Scientist: The target is S-adenosylmethionine decarboxylase proenzyme from Alphaproteobacteria, possibly just one domain of it.

Target sequence: MAQRPSVATMPPSLEQEFPRSRPRLTTGMPTTVTSTPDYFIEEDGQVFAGRHVLADFWDCNNLDRADVIERAFRKAAMAAGATLLDIRLHRFPSSGGISGVAILAESHISIHTWPERGYAALDIFMCGACDPYRALPALREALHPARVQTHEQRRGLTP

Starting binder, a 78-residue minibinder with three helices: GMTAEEMFNAYIDRIQERFREENGGKRPTLDENEALAELLNKWEAGFLDYAENNEIEDPDEFIDTMVSLFLNEFYASQ

The predicted pose of the binder on its target:
């Protein structure tokens, strides 16, 4: 018979008190992704260093909240399979806007916000060990954009 | 001390570290990371509420305990 730690107020009360129902977001990632030893990607007959996803978030909340963005970066990195090395955020006193970066072993996530316009410019660059599209749900949950536009650029295309 | 948010951030970081320690140095697969992130989202509000509303004498021990509980739940669900 297996023994379980007794933390009765944590796991059961979490599910009972704060149930979460949220869609799984698997959009945007190819179903078959291979990586090489240097983490280059081979797909559709192309070989490239990584996926660079540019995301425009419009009509957001929390664009002046560094604590919210830092937590979102940590959750986004985990979901994307990235190794977080450091986070650096700067909050501008006049606008409350934030410029910052999550430094990853696999590349980065960056943000620049305009709270006065409800706009955030995000970029997510990751090599073949990670999926940048899996970073988006945590960022959407944190910032609550009414509209999201994305563009992907393959970086480091080889002949 | 640590704020509830600081504890939660450390908790996220420590989950990744401990997974590697318990799994021979291997990182979680992408599917495993998705499942870990989903479970983390389920526990987030409760974690923060508990940490805000209780005296936590040793935050490092609390975080380590919560990581152990989290990973045990994850392994049981696989």
């Amino acid at each position: 018979m297996a023994q379980r730690p007794s933390v009765a107020t944590m796991p059961p009360s979490l599910e009972q008190e704060f149930p979460r129902s949220r869609p799984r977001l698997t959009t945007g990632m190819p179903t078959t992704v291979t990586s090489t030893p240097d983490y280059f990607i081979e797909e559709d007959g192309q070989v490239f260093a990584g996926r660079h996803v540019l995301a425009d978030f419009w009509d957001c909340n929390n664009l002046d909240r560094a604590d919210v963005i830092e937590r979102a970066f940590r959750k986004a990195a985990m979901a994307a399979g990235a190794t977080l090395l450091d986070i650096r955020l700067h909050r501008f006193p006049s606008s409350g806007g934030i410029s910052g970066v999550a430094i990853l072993a696999e590349s980065h996530i960056s943000i620049h916000t305009w709270p006065e316009r409800g706009y955030a410019a995000l970029d997510i660059f990751m090599c073949g060990a990670c999926d940048p599209y899996r970073a988006l749900p945590a960022l959407r949950e944190a910032l609550h954009p009414a509209r999201v536009q994305t563009h992907e650029q393959r970086r480091g295309l080889t002949p | 001390g640590m704020t509830a948010e600081e504890m939660f951030n450390a908790y996220i970081d420590r989950i990744q570290e401990r997974f590697r320690e318990e799994n021979g140095g291997k990182r979680p697969t992408l599917d495993e990371n998705e499942a870990l992130a989903e479970l983390l989202n389920k526990w987030e509000a409760g974690f923060l509420d508990y940490a805000e509303n209780n005296e936590i004498e040793d935050p490092d021990e609390f975080i380590d305990t919560m990581v152990s509980l989290f990973l045990n739940e994850f392994y049981a669900s696989q």

Where does the binder sit?

Colleague: Against the target helix carrying R71, R74, K75 and M78, extending to R134 on another helix and to the loop around M10. Structures and outcomes here are all computed, with nothing measured in a lab.

Scientist: If the binder carried E5R, would its predicted binding get stronger?

Colleague: No, it is predicted to weaken sharply. In the parent, our best design so far, E5 on the first helix forms a salt bridge with the target's R71, though it also lies near the target's acidic D67. The variant has no reliable placement, probably because arginine turns the attraction to R71 into repulsion.

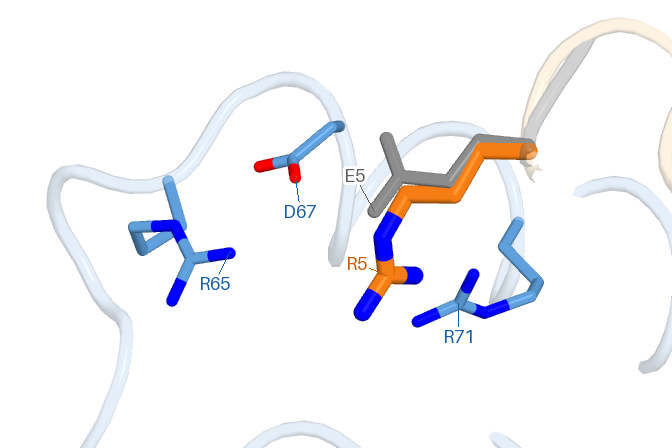
E5R on the parent's pose near target R65, D67 and R71, with the old side chain gray, the new one orange and target residues blue. In every panel, a dashed line is a polar contact in that particular model; a bond that most other predictions lack is treated as absent in the text.

Scientist: Is the variant with I12F, L36G, A45F and Y50W a stronger or weaker binder than the parent?

Colleague: Much weaker, by prediction. In the parent, I12 rests against the target's R74 and Y50 against its M10, while L36 and A45 graze its M78 and L14. No dependable complex emerges afterward. Larger rings may crowd the interface and glycine may loosen the second helix, but these effects can't be separated.

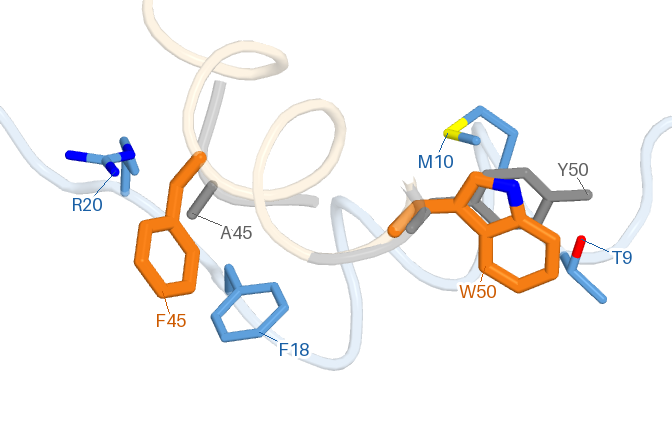
Y50W and A45F on the parent's pose, with target T9, M10, F18 and R20.

Scientist: Estimate whether E44R improves, impairs or maintains binding.

Colleague: It likely impairs it severely. E44, on the second helix, pairs with the target's R71 and K75, and with arginine there the model can't settle on an arrangement. A positive charge facing that basic pair is the plausible cause.

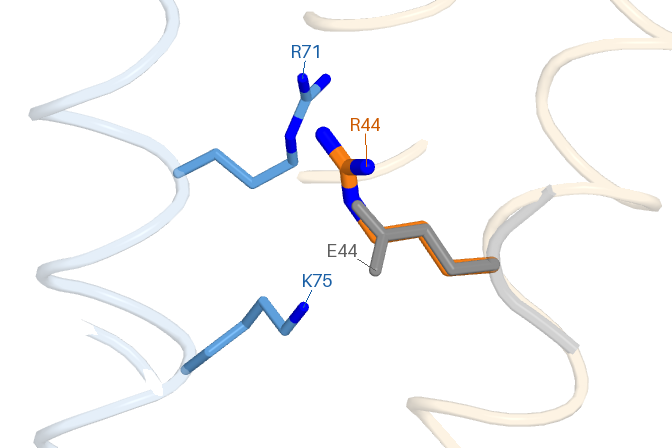
E44R on the parent's pose, with target R71 and K75.

Scientist: Would E38W strengthen binding?

Colleague: No, predicted binding stays about the same. E38 on the second helix has no lasting target contact, whereas tryptophan lies against the target's E17, F18 and P19. The binder shifts, bringing its W43 to target F18 and its L69 to target M10. The added contact brings no clear gain, so the change is dropped.

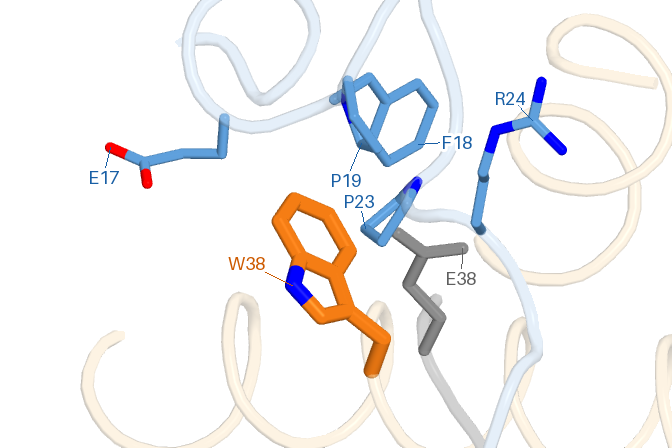
E38W with target E17, F18, P19, P23 and R24.

Scientist: Is the N9Y variant stronger or weaker than the parent?

Colleague: Far weaker in the prediction. N9 on the first helix sits against the target's R74, and the tyrosine variant can't be placed with confidence. A bulky ring may not fit this charged patch.

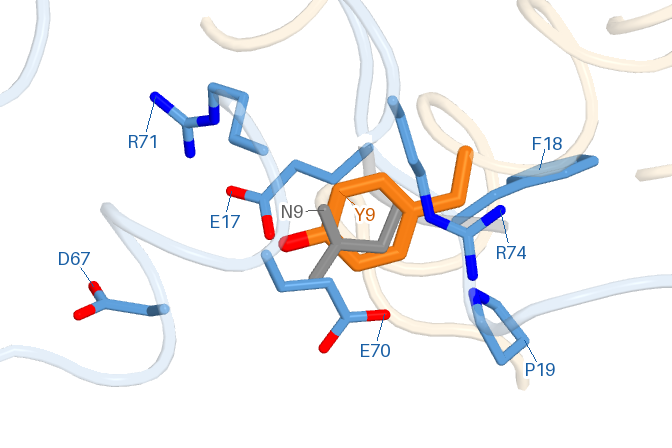
N9Y with target residues including D67, E70, R71 and R74.

Scientist: Estimate the effect of I12T, D31K, E34I and N41Q together.

Colleague: They likely impair binding greatly. The parent's D31 and E34 form salt bridges with the target's R134, N41 hydrogen-bonds to its K75, and I12 touches its R74. The variant's position is uncertain. Removing both acids and putting lysine near R134 looks unfavorable, though the other changes could contribute.

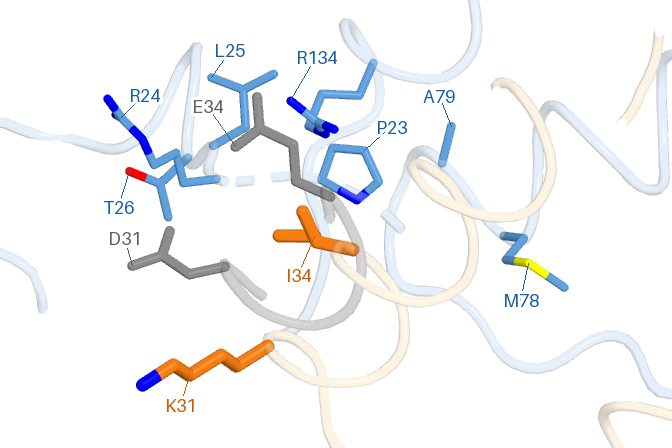
E34I and D31K with target residues including M78, A79 and R134.

Scientist: If the binder carried L48A, would it hold more tightly?

Colleague: No, the model puts it about level with the parent. L48 on the second helix only brushes the target's R71, and alanine loses that touch. The binder shifts and its N9 gains a hydrogen bond to R71. The leucine seems to contribute little, but the parent stays as it is.

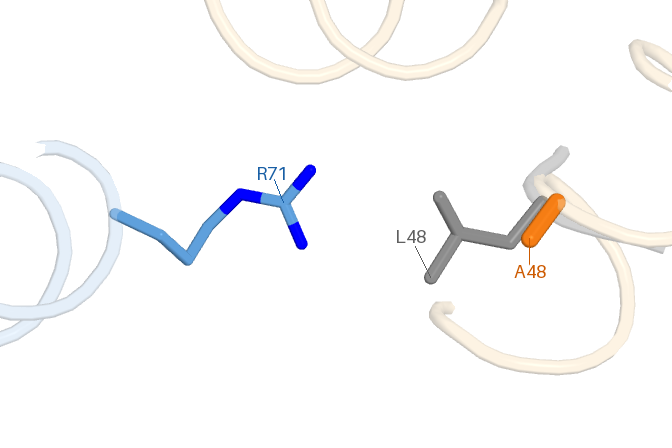
L48A with target R71.

Scientist: Is the A37F variant stronger or weaker?

Colleague: Stronger, as predicted. A37 on the second helix reaches only the target's A79. With some repositioning, phenylalanine contacts the target's K75, A79, P137 and A138. The ring probably fills nonpolar space between two target helices that a methyl group leaves empty. This variant becomes the parent.

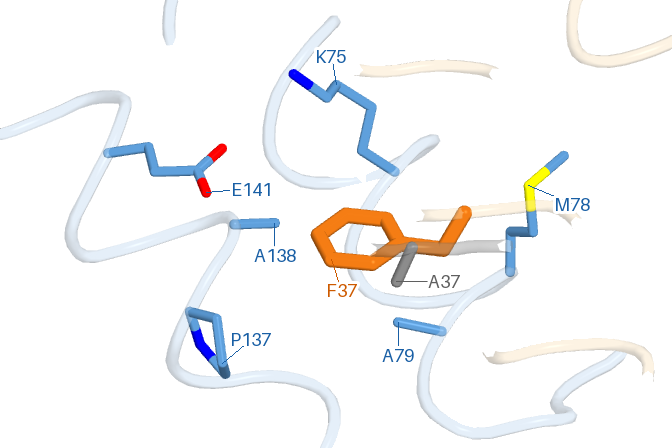
A37F with target K75, M78, A79, P137, A138 and E141.

Scientist: Estimate what N33A with G46E does to binding.

Colleague: It likely improves it. Both are on the second helix. N33 presses against the target's M78 and G81, whereas alanine only skims them and A79. G46 grazes the target's T9 and M10, and glutamate makes no stable contact. The binder moves: its F37 trades target P137 for M78, and its D31 loses the salt bridge to target R134.

A smaller residue 33 may let the ring seat better, and replacing glycine may steady the helix, but neither is tested alone. Both changes carry forward.

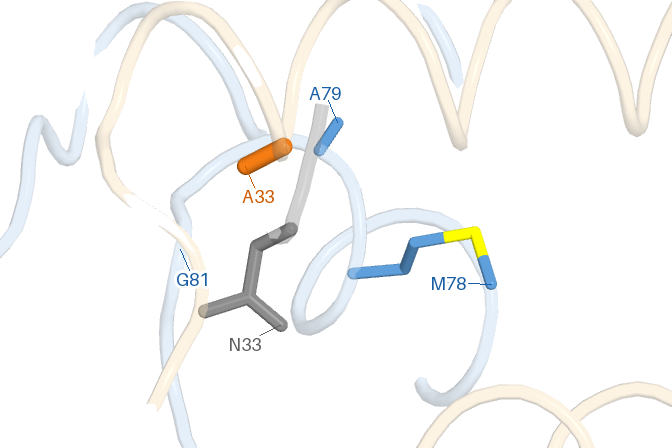
N33A with target M78, A79 and G81.

Scientist: Would L30Q plus N72Y make binding stronger?

Colleague: No, it is expected to weaken. L30, early in the second helix, nestles against the target's C130 and D131, with a backbone hydrogen bond to its R134. Glutamine keeps only faint contact there. On the third helix, N72 has no regular partner, while tyrosine reaches the target's F18. The binder's I15 gains target M78 as its F37 loses it. The new contacts apparently don't repay the losses, though neither change can be blamed individually.

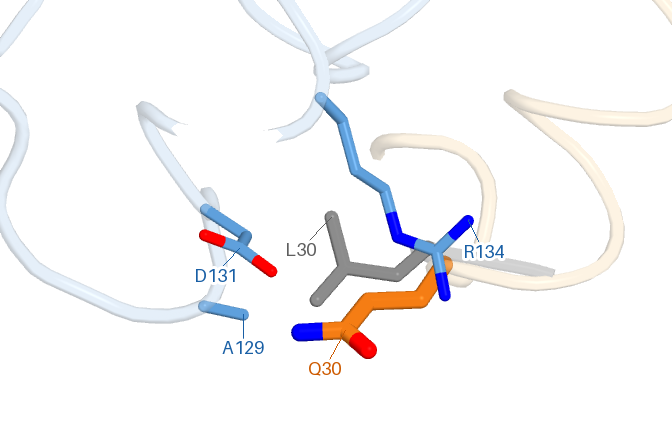
L30Q with target A129, D131 and R134, the old binder laid onto the new pose.

Scientist: Is the L40I variant stronger or weaker than the parent?

Colleague: Weaker, according to the model. Either side chain at this second-helix position contacts the target's K75 and M78, but the binder shifts and its F37 comes off M78. Isoleucine's different shape may disturb the neighboring ring.

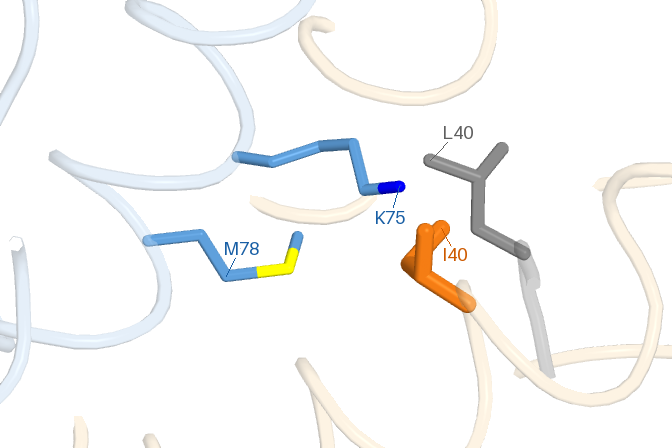
L40I with target K75 and M78.

Scientist: Estimate whether E38M with L69F improves, impairs or maintains binding.

Colleague: It likely maintains it. E38 now just grazes the target's F18, and methionine finds no consistent partner. On the third helix, residue 69 meets the target's M10 as either leucine or phenylalanine. A shift brings the binder's I15 onto target M78, with no net benefit, so neither change is kept.

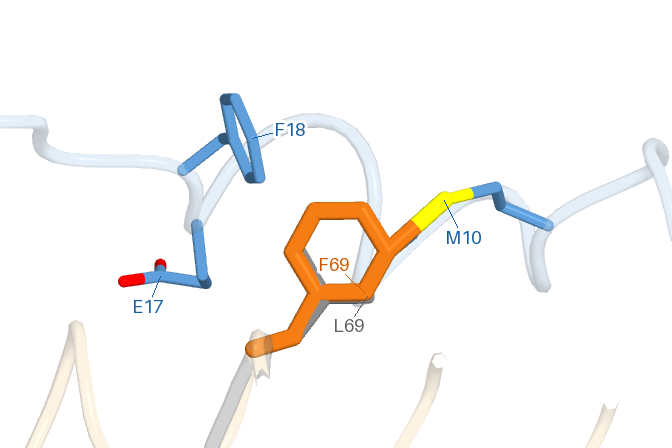
L69F with target M10, E17 and F18, the old binder laid onto the new pose.

Scientist: If the binder carried E44Q and L48I, would binding get stronger?

Colleague: No, the prediction is much weaker. Glutamine replaces E44's salt bridges to the target's R71 and K75 with a hydrogen bond to K75. Residue 48 brushes R71 either way, and the binder's F37 slips off target M78. The lost charge is the likelier cause, given E44R and the tolerance of L48A, although this pair doesn't isolate it.

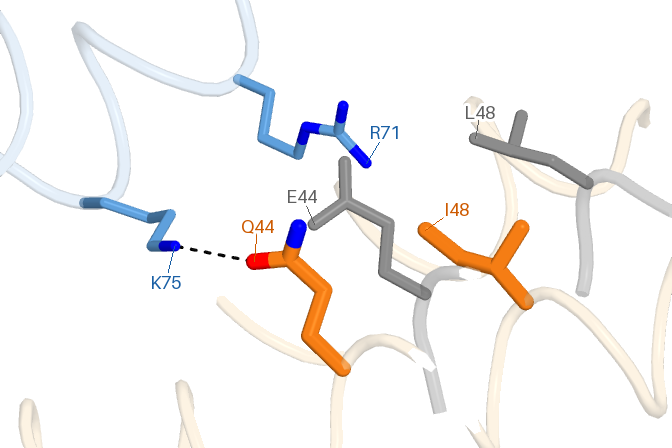
E44Q and L48I with target R71 and K75.

Scientist: Is the variant with I12W, F37R, N54F and E73K stronger or weaker?

Colleague: Far weaker, as modelled, with no trustworthy binding geometry. The parent's I12 lies along the target's R74, and F37 sits among its K75, M78, A79 and A138. The binder's N54, in a loop, and E73, on the third helix, make no sustained contact. Arginine seems ill suited to the ring's largely nonpolar seat, but it is only one suspect.

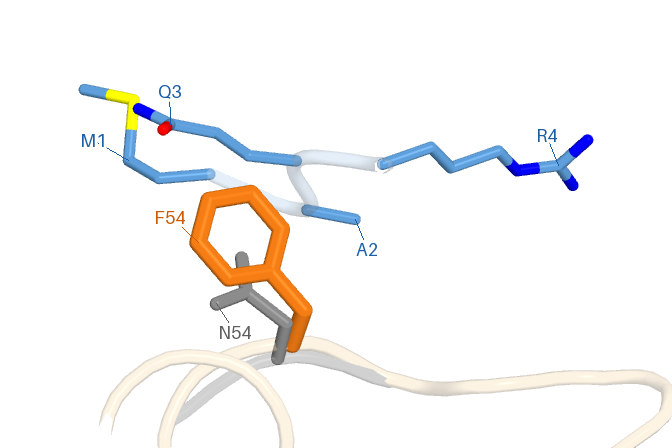
N54F on the parent's pose, with target M1, A2, Q3 and R4.

Scientist: Estimate the effect of E6R, N9D, Q16M and L40V.

Colleague: They likely improve binding. Aspartate at 9 keeps asparagine's contact with the target's R74 and adds salt bridges to R71 and R74, despite the target's acidic E70 nearby. Methionine at 16 keeps glutamine's contact with target M78 using a less polar side chain. Valine at 40 retains M78 but gives up K75, and residue 6 stays off the target.

As the binder shifts, its E5 swaps packing against R71 for a backbone hydrogen bond, and its M66 meets target M10. The added charge pairing is an appealing explanation, but the credit belongs to the set, which gives the new parent.

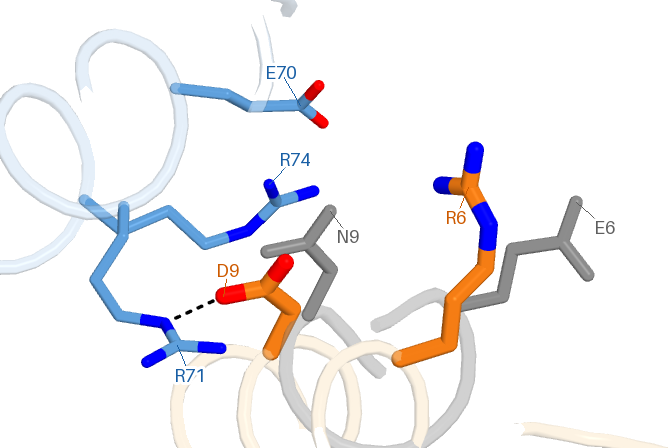
N9D and E6R with target E70, R71 and R74.

Scientist: Would V40F make binding stronger?

Colleague: No, computed binding falls steeply. Phenylalanine reaches the target's K75 as well as M78, but the binder moves: its L36 loses M78, N41 loses the hydrogen bond to K75, and E44 loses the salt bridge to target R71. The ring probably wedges the surfaces apart.

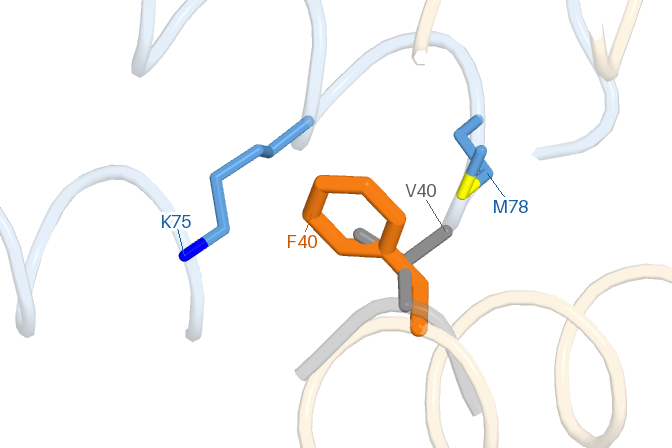
V40F with target K75 and M78, the old binder laid onto the new pose.

Scientist: Is the variant with R20Y, E34N, N41H and F47Q stronger or weaker than the parent?

Colleague: It is predicted to be much weaker. The parent's E34 pairs with the target's R134 and N41 bonds to its K75, while R20 skims its T83 and F47 has no persistent target contact. The model finds no convincing complex. Losing the polar links could explain that, as could an effect of F47Q on the binder's fold.

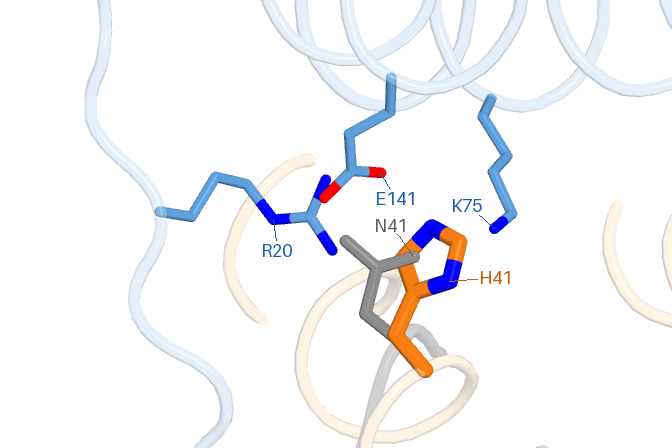
N41H on the parent's pose, with target R20, K75 and E141.

Scientist: Estimate whether L48E improves, impairs or maintains binding.

Colleague: It likely maintains it. Glutamate turns leucine's slight touch on the target's R71 into a salt bridge, but the binder shifts and its E5 loses its own bridge to R71. One pairing seems simply to replace another, and the parent stands.

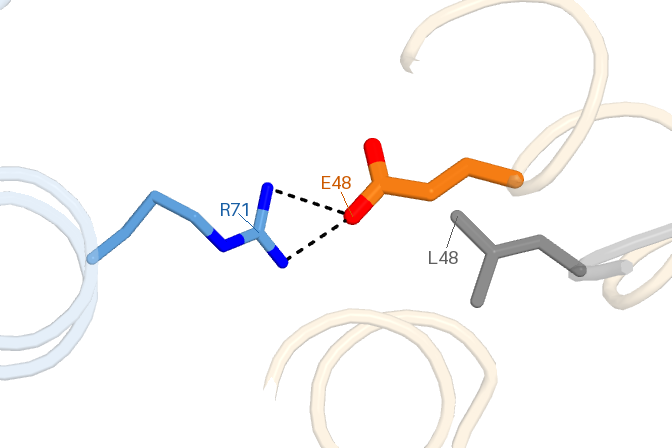
L48E with target R71.

Scientist: Which design is best overall?

Colleague: The one carrying E6R, N9D, Q16M, N33A, A37F, L40V and G46E. It is predicted to bind far better than the start, with a confidently modelled interface.

Final binder: GMTAERMFDAYIDRIMERFREENGGKRPTLDEAEALFELVNKWEAEFLDYAENNEIEDPDEFIDTMVSLFLNEFYASQ

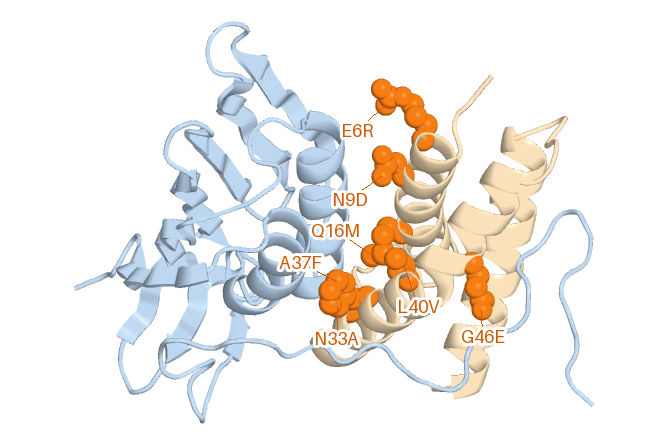
The final complex, with the target pale blue, the binder pale orange and side chains that differ from the start as orange spheres.

Scientist: So what does this target want from a binder?

Colleague: The predictions favor acids facing its basic residues: binder E5, D9, D13 and E44 around target R71, R74 and K75, and binder E34 at target R134. They also favor fitted nonpolar contact around target M78, with phenylalanine at binder position 37 flanked by M16, L36 and V40. The best design keeps L30 by target C130, N41 bonded to target K75, R27 paired with target E106, and W43 and M66 against target M10, though none of these is tested alone.

The predictions argue against positive charge at binder positions 5 and 44, and against bulky rings at 9 and 40. Position 40 is sensitive even to shape, since isoleucine fares worse than leucine. Extra contacts from positions 38 and 48 bring no predicted gain.